Side-chain swaps in a minibinder against an NFACT RNA-binding domain

A protein surface made largely of loops and rich in lysine poses an awkward chemical problem. Its charged and polar groups are already well served by water, so a binder must repay the cost of displacing that water while finding what nonpolar surface it can. The target here, an NFACT RNA-binding domain-containing protein from a viral metagenome, presented such a site.

Target sequence: MYTEVFNGNYHIRLGKKQQENDNIIRTSPQTALWFHLKDFPSAHAVVTNIVKPGVYDKEVIIRAASLVKDNAKQGVNNLQKLSVNYLPIKNVKRTEIPGQVILTKTPKTIHI

Starting minibinder, 68 residues: GYEDEVNIRIVTVPLDEINVEDYDLDLIASAGKYLPFEPFEHEGKTVYEYYKYDKKNDSIIFKYVERR

Co-folded model of the target and the binder:
């Protein structure tokens, strides 16, 4: 599992395996942001603001989306831009299959 | 011997700093009390996450409760 402190107030976690993807969701506050490629199989990333819950600036959203894109190397990350979906953990529901989720709201998308 | 210690963290966030569409403000306002989110694990401990709408200050108050 990849972890990073970004700008002192954000924790970013990225799963390298389906079990890690599942555990990141289970151990995240409902106010955290979840990130996943729109059109491809993808690692999951979660951003937590440890200072102000629910507050996310553009820089951390770009960073988390970039981490997801870069983890999808090889043929996928050679694309000039990829769409990355994101939304709060409270709208991401785990299923019985590790790493599989159902979204209960339309996610936002960033193109990077 | 002692009662379990409780670590409580309260953070007030103005609505203009948060995506209000992610929260059901009408539901929160009508409750007039802290409502629970789903709890999560942090460093092997359960953390209870709550939120309350403070209409007077146009803010959401987040409360985190962790038992030692």
């Amino acid at each position: 599992m990849y972890t990073e402190v970004f700008n002192g107030n954000y924790h970013i976690r990225l799963g390298k395996k389906q079990q890690e993807n599942d555990n990141i969701i289970r151990t995240s506050p409902q106010t955290a942001l979840w990130f996943h490629l729109k059109d491809f199989p993808s690692a999951h990333a979660v951003v937590t603001n440890i200072v102000k819950p629910g507050v996310y600036d553009k820089e951390v959203i770009i960073r988390a989306a970039s981490l997801v894109k870069d983890n999808a190397k090889q043929g996928v990350n050679n694309l000039q831009k990829l769409s990355v979906n994101y939304l709060p953990i409270k709208n991401v529901k785990r299923t019985e299959i590790p790493g599989q989720v159902i979204l209960t709201k339309t996610p936002k998308t960033i193109h990077i | 011997g002692y009662e379990d210690e409780v670590n409580i963290r309260i953070v007030t966030v103005p609505l203009d700093e948060i995506n209000v569409e992610d929260y059901d403000l009408d539901l929160i306002a009508s409750a007039g009390k802290y409502l629970p989110f789903e709890p999560f694990e942090h460093e092997g401990k359960t953390v209870y996450e709550y939120y309350k709408y403070d209409k007077k200050n146009d803010s959401i108050i987040f409360k985190y409760v962790e038992r030692r």

All structures, and all verdicts on whether a swap strengthened, weakened or preserved binding, came from computation rather than measurement. Each variant was made from the best design so far, called the current lead, and compared with it.

The first variant carried E49D, in the binder's third strand. E49 lay against target P29 and hydrogen-bonded to T31 and the backbone of Q30. Predicted binding was weaker, and the starting design stayed. D49 kept only the bond to Q30, and binder R9 lost its hydrogen bond to the backbone of target V51. Aspartate has the same charge as glutamate but is one methylene shorter, so the likely problem was reach.

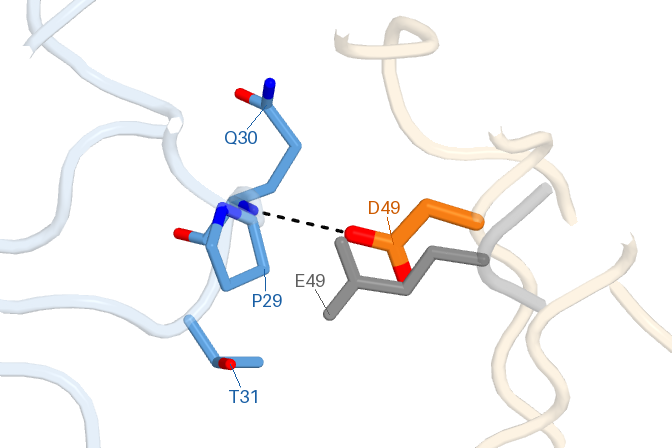
E49D beside target P29, Q30 and T31, with the old side chain in gray, the new one in orange and target residues in blue. In every panel, a dashed line is a polar contact in that particular model; the text follows the consensus of the predictions, so the two can differ.

Two loop swaps, N19D and E38D, came together. Binder N19 only grazed target K108, while E38 rested on target Q30. The variant ranked higher and became the current lead. D19 formed a salt bridge with K108, and D38 added one with target K93 while staying against Q30. Pairing carboxylates with lysines plausibly helped, though this variant alone could not divide the credit.

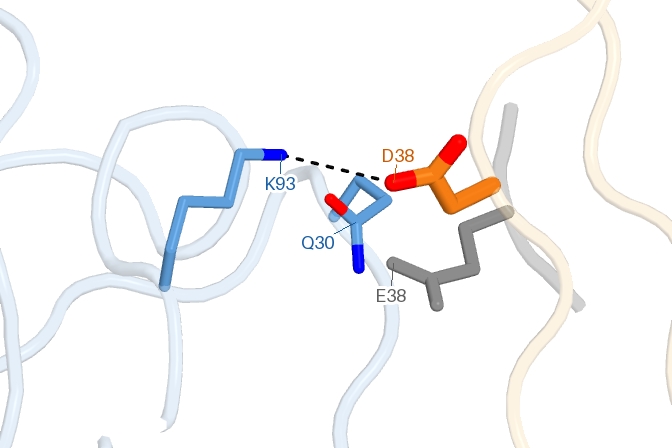
E38D with target Q30 and K93.

I10E changed a first-strand residue that had no lasting contact with the target. Computed binding was about the same, and the swap was not kept. E10 found no steady partner either. A salt bridge appeared elsewhere, between binder D24 and target K105, without any evident net benefit.

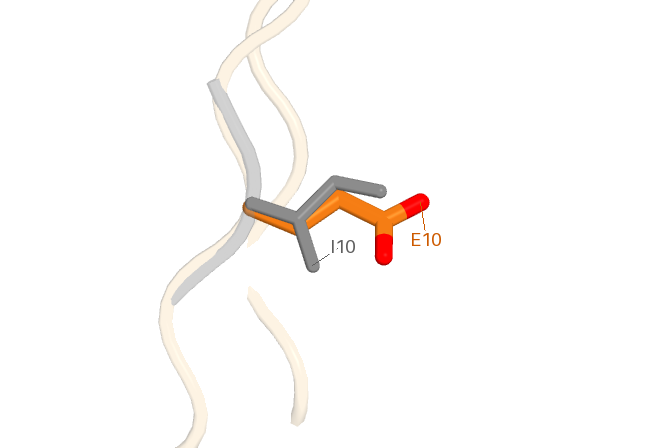
I10E, with no target residue near enough to draw.

In the second strand, E41N replaced a glutamate that lay along target R26, forming a salt bridge with it and a hydrogen bond between their backbones. The modelled interaction got far weaker, and the swap was dropped. The binder could no longer be placed reliably on the target, so there were no new contacts to read. One possibility is that asparagine was too short to lie along the arginine, or supported the strand poorly.

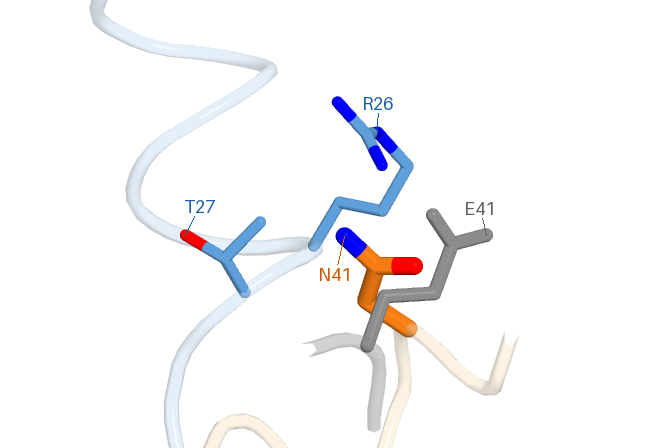
E41N laid onto the earlier design's pose, with target R26 and T27.

D38G and E41R were then combined. In the current lead, D38 touched target Q30 and paired with K93, while E41 engaged target R26. Computed binding went down, and neither swap was retained. G38 hardly reached Q30, and R41 put a positive charge close to that of R26. Lost contact, a more flexible loop and charge repulsion were all possible causes that this pair could not separate.

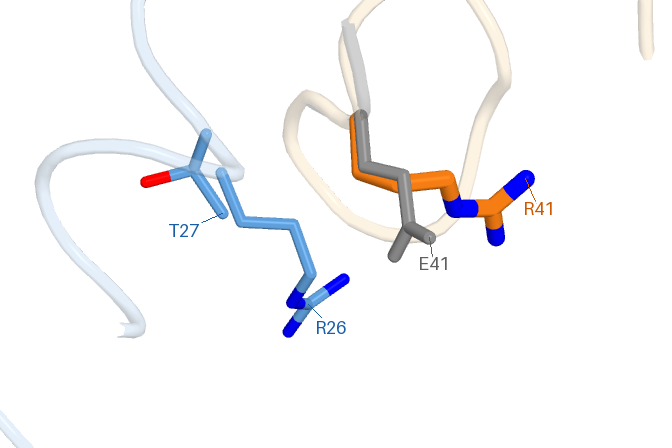
E41R with target R26 and T27.

I28E altered the binder's helix, where the isoleucine made no consistent target contact. This swap was predicted to be advantageous and was carried forward. E28 had no steady contact either, but the preceding loop engaged differently. Binder Y23 now hydrogen-bonded to the backbone of target T31 and settled against G54 and P88, while binder D22 gave up its contact with P88 and its backbone hydrogen bond to target K90. The benefit therefore seemed indirect, perhaps arising from how that loop was seated.

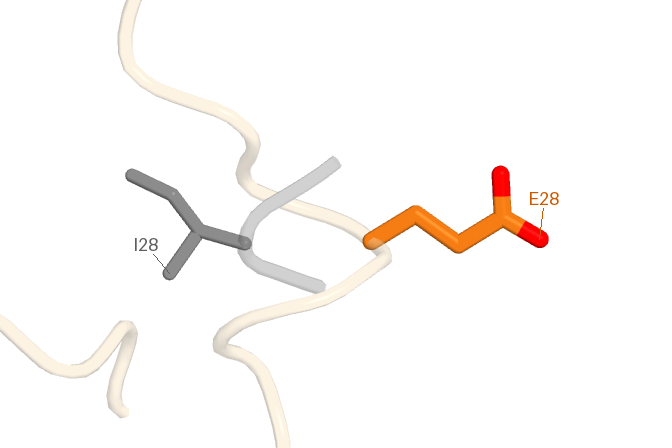
I28E, with the old binder laid onto the new pose and no target residue within drawing range.

Within that loop, D22W exchanged an aspartate that by then formed a salt bridge with target K108. Predicted binding was stronger, and the variant took over as the current lead. W22 spread across target Y86, L87, P88 and K108. A broad indole ring can cover aromatic and aliphatic surface, including the hydrocarbon stem of a lysine, and burying this patch was probably worth more than the ion pair it replaced.

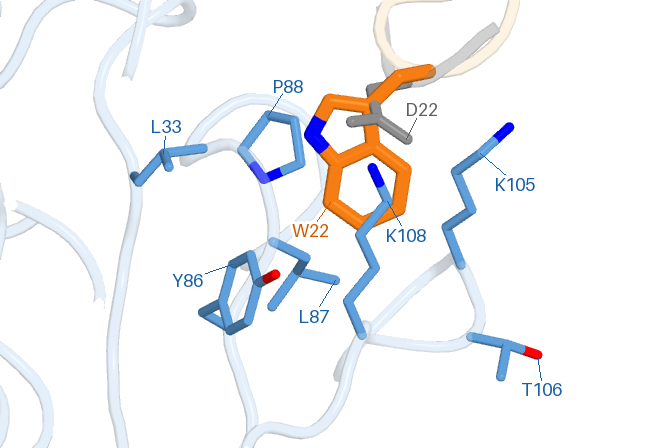
D22W among target L33, Y86, L87, P88, K105 and K108.

F62L, in the fourth strand, replaced a ring that sat against target T31 and P53. The variant ranked about level with the current lead, which kept F62. L62 touched only P53, while binder Y64 gained a hydrogen bond to T31. A smaller hydrophobic side chain apparently sufficed over the proline, and the new bond may have offset the lost contact.

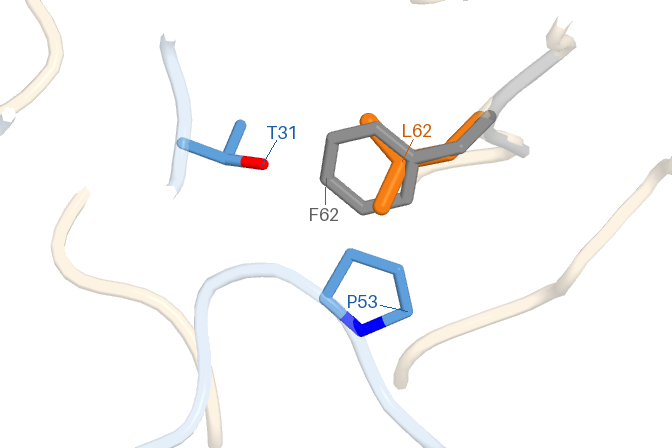
F62L with target T31 and P53.

D24L changed a loop aspartate that formed salt bridges with target K90 and K105. It was predicted to be damaging and was set aside. L24 merely brushed those lysines. Leucine cannot pair with their charged tips, and it seemed to offer too little packing in return.

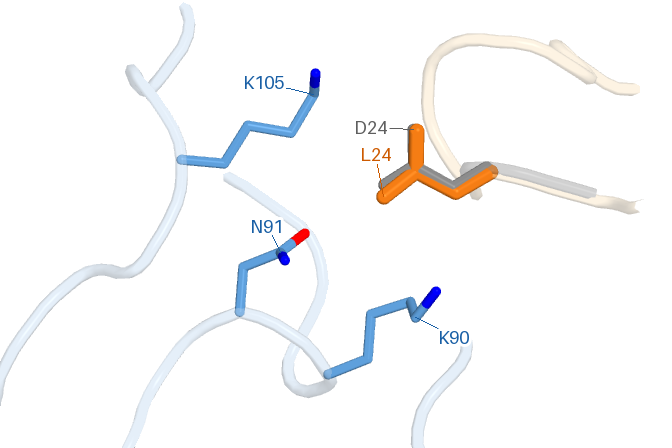
D24L near target K90, N91 and K105.

D38E restored the starting residue at a position where aspartate contacted target Q30 and paired with K93. Predicted binding was essentially unchanged, so D38 stayed. In this background E38 made the same contacts, salt bridge included. Either acid evidently served, which suggested that N19D had mattered more in the earlier double swap, although N19D was never tested alone.

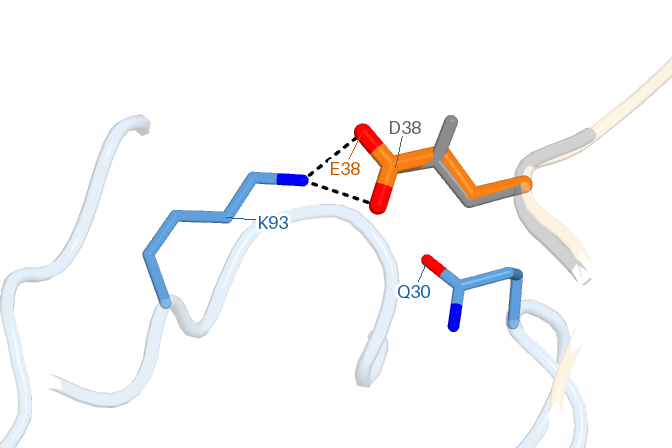
D38E with target Q30 and K93.

Next door, P39Q replaced a loop proline with only a glancing contact to target Q30. The variant ranked lower and was discarded. Q39 was just as marginal a partner for Q30, but other contacts shifted. Binder Y23 lost its backbone hydrogen bond to target K90, binder D24 touched K90 without its salt bridge, and binder E49 lost its hydrogen bond to target T31. Proline restricts the backbone, so it may have been holding other residues in position.

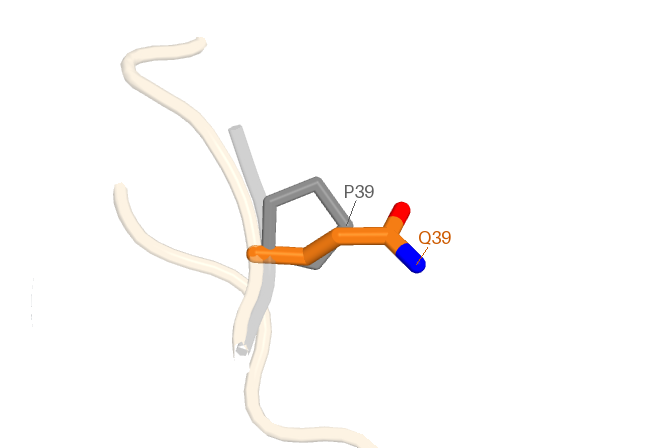
P39Q, with no target residue close enough to show.

D24Y put an aromatic residue in place of the aspartate that bridged target K90 and K105. The modelled interaction got weaker, and D24 remained. Y24 leaned on K105, but the salt bridges were gone. Together with the leucine result, this pointed to a need for negative charge between these lysines.

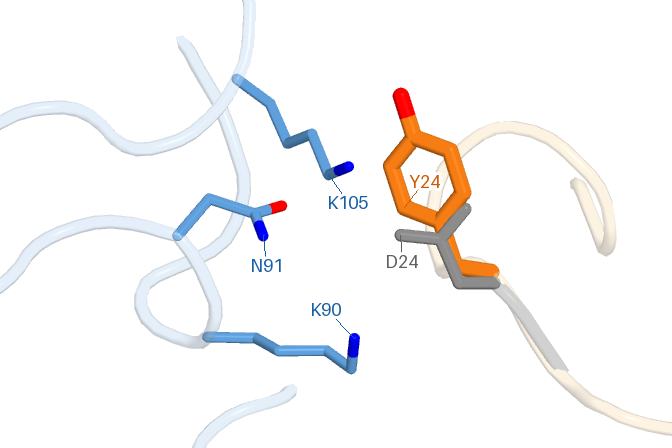
D24Y near target K90, N91 and K105.

F62Y added a hydroxyl to the binder ring that covered target T31 and P53. The swap was predicted to be tolerated, with no clear gain, and was not adopted. Y62 covered the same residues. Phenylalanine, leucine and tyrosine all reached P53, so nonpolar contact there seemed to matter more than exact shape.

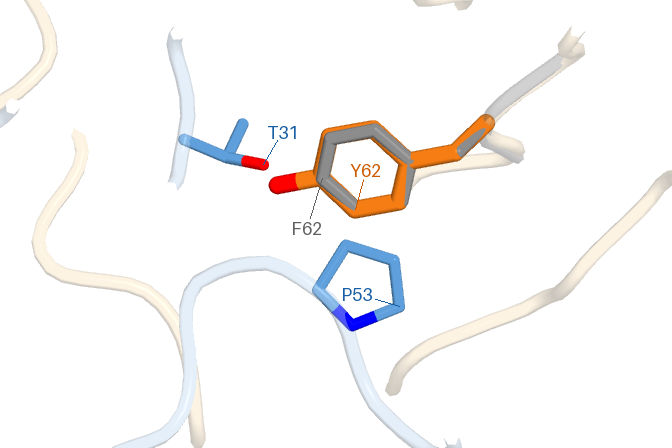
F62Y with target T31 and P53.

R9N shortened a first-strand side chain that hydrogen-bonded to the backbone of target I50. Computed binding held about steady, and the current lead was unchanged. N9 had no persistent target contact. The arginine's bond presumably added little, as often happens when water can satisfy the same groups.

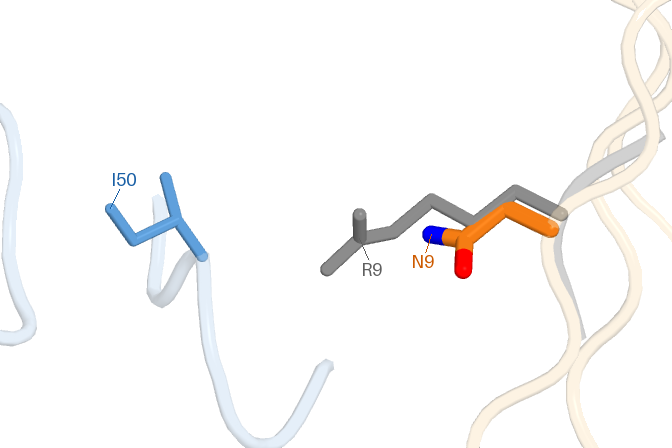
R9N with target I50.

E21Q and E49Q each turned an acid into its amide. Binder E21, in a loop, skimmed target K105, while E49 lay against target P29 and Q30 and hydrogen-bonded to T31 and the Q30 backbone. Predicted binding was weaker, and both glutamates stayed. Q21 still scarcely met K105, and Q49 preserved the hydrogen bonds but lost the packing. That made position 49 the likelier cause, though the loss of charge at position 21 could also have contributed.

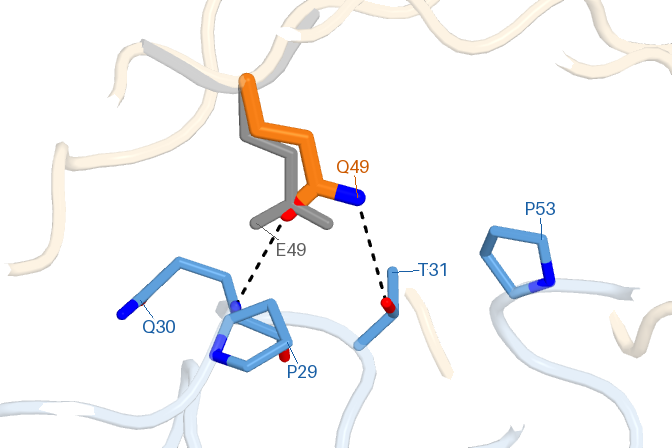
E49Q with target P29, Q30, T31 and P53.

E41R was then made alone, replacing the glutamate that met target R26 through packing, a salt bridge and a backbone hydrogen bond. The variant ranked about the same and was not taken forward. R41 kept the packing and the backbone bond despite the nearby like charge. The salt bridge thus appeared dispensable, and the contrast with asparagine suggested that a long side chain suited to a strand was what counted. It also cast suspicion on D38G in the earlier pair, although the current lead had changed since then.

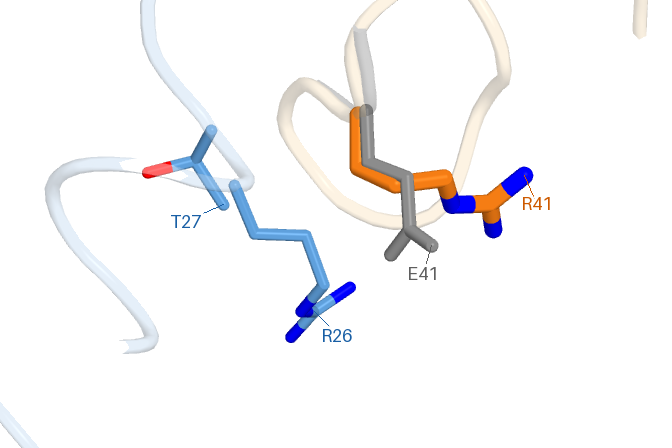
E41R as a single swap, with target R26 and T27.

E21W and W22K changed neighbouring loop positions. Binder E21 made only passing contact with target K105, whereas W22 covered target Y86, L87, P88 and K108. Computed binding went down sharply, and the variant was rejected. No trustworthy bound arrangement emerged, so contacts could not explain the result. Removing the ring from its patch and putting a lysine near K108 was a plausible cause, but the new tryptophan may also have disturbed the loop.

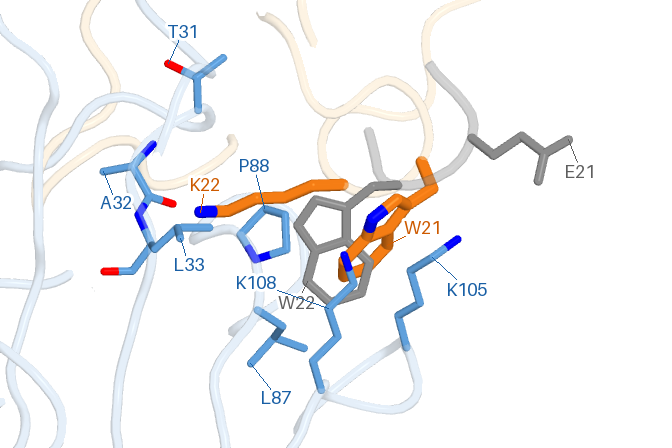
W22K and E21W laid onto the earlier design's pose, with target T31, A32, L33, L87, P88, K105 and K108.

The best design overall carried N19D, D22W, I28E and E38D. It ranked far higher than the start, and its interface was predicted with confidence.

Final sequence: GYEDEVNIRIVTVPLDEIDVEWYDLDLEASAGKYLPFDPFEHEGKTVYEYYKYDKKNDSIIFKYVERR

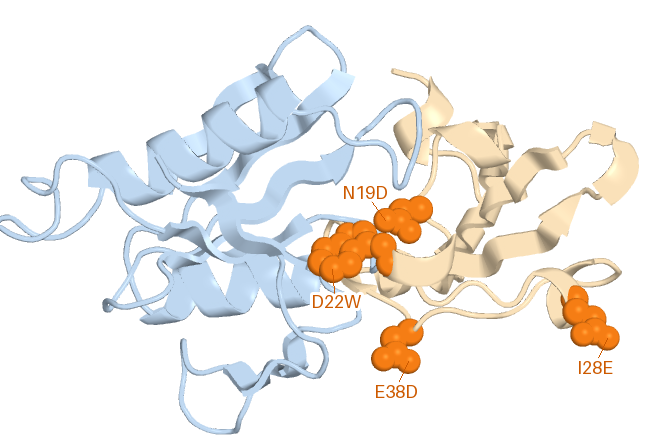
The final complex, with the target in pale blue, the binder in pale orange and side chains that differ from the start as orange spheres.

Taken together, the predictions favored aromatic packing flanked by acids that met the target's lysines. Binder W22 covered the target's Y86 to P88 stretch, and Y23 contacted target T31, G54, P88 and K90, having engaged after glutamate was placed at binder position 28. Among the binder's acids, D24 between target K90 and K105 had the clearest support, with D19 facing K108 and either acid at position 38 facing K93. Along the target's R26 to T31 segment, the predictions favored glutamate at binder position 49, proline at 39 and a long side chain at 41 that preserved the backbone hydrogen bond. Position 62 accepted phenylalanine, leucine or tyrosine over target P53, and position 9 did not need its arginine. Binder V11, V13, E17, I18, F37, F40 and Y64 completed the interface but were never varied.

The changes to avoid, by the same predictions, were trading D24 for a bulky neutral residue, shortening the side chain at 41 or 49, and giving up P39. Glycine at 38, glutamine at 49 and lysine at 22 were also suspect, though each appeared only alongside another swap.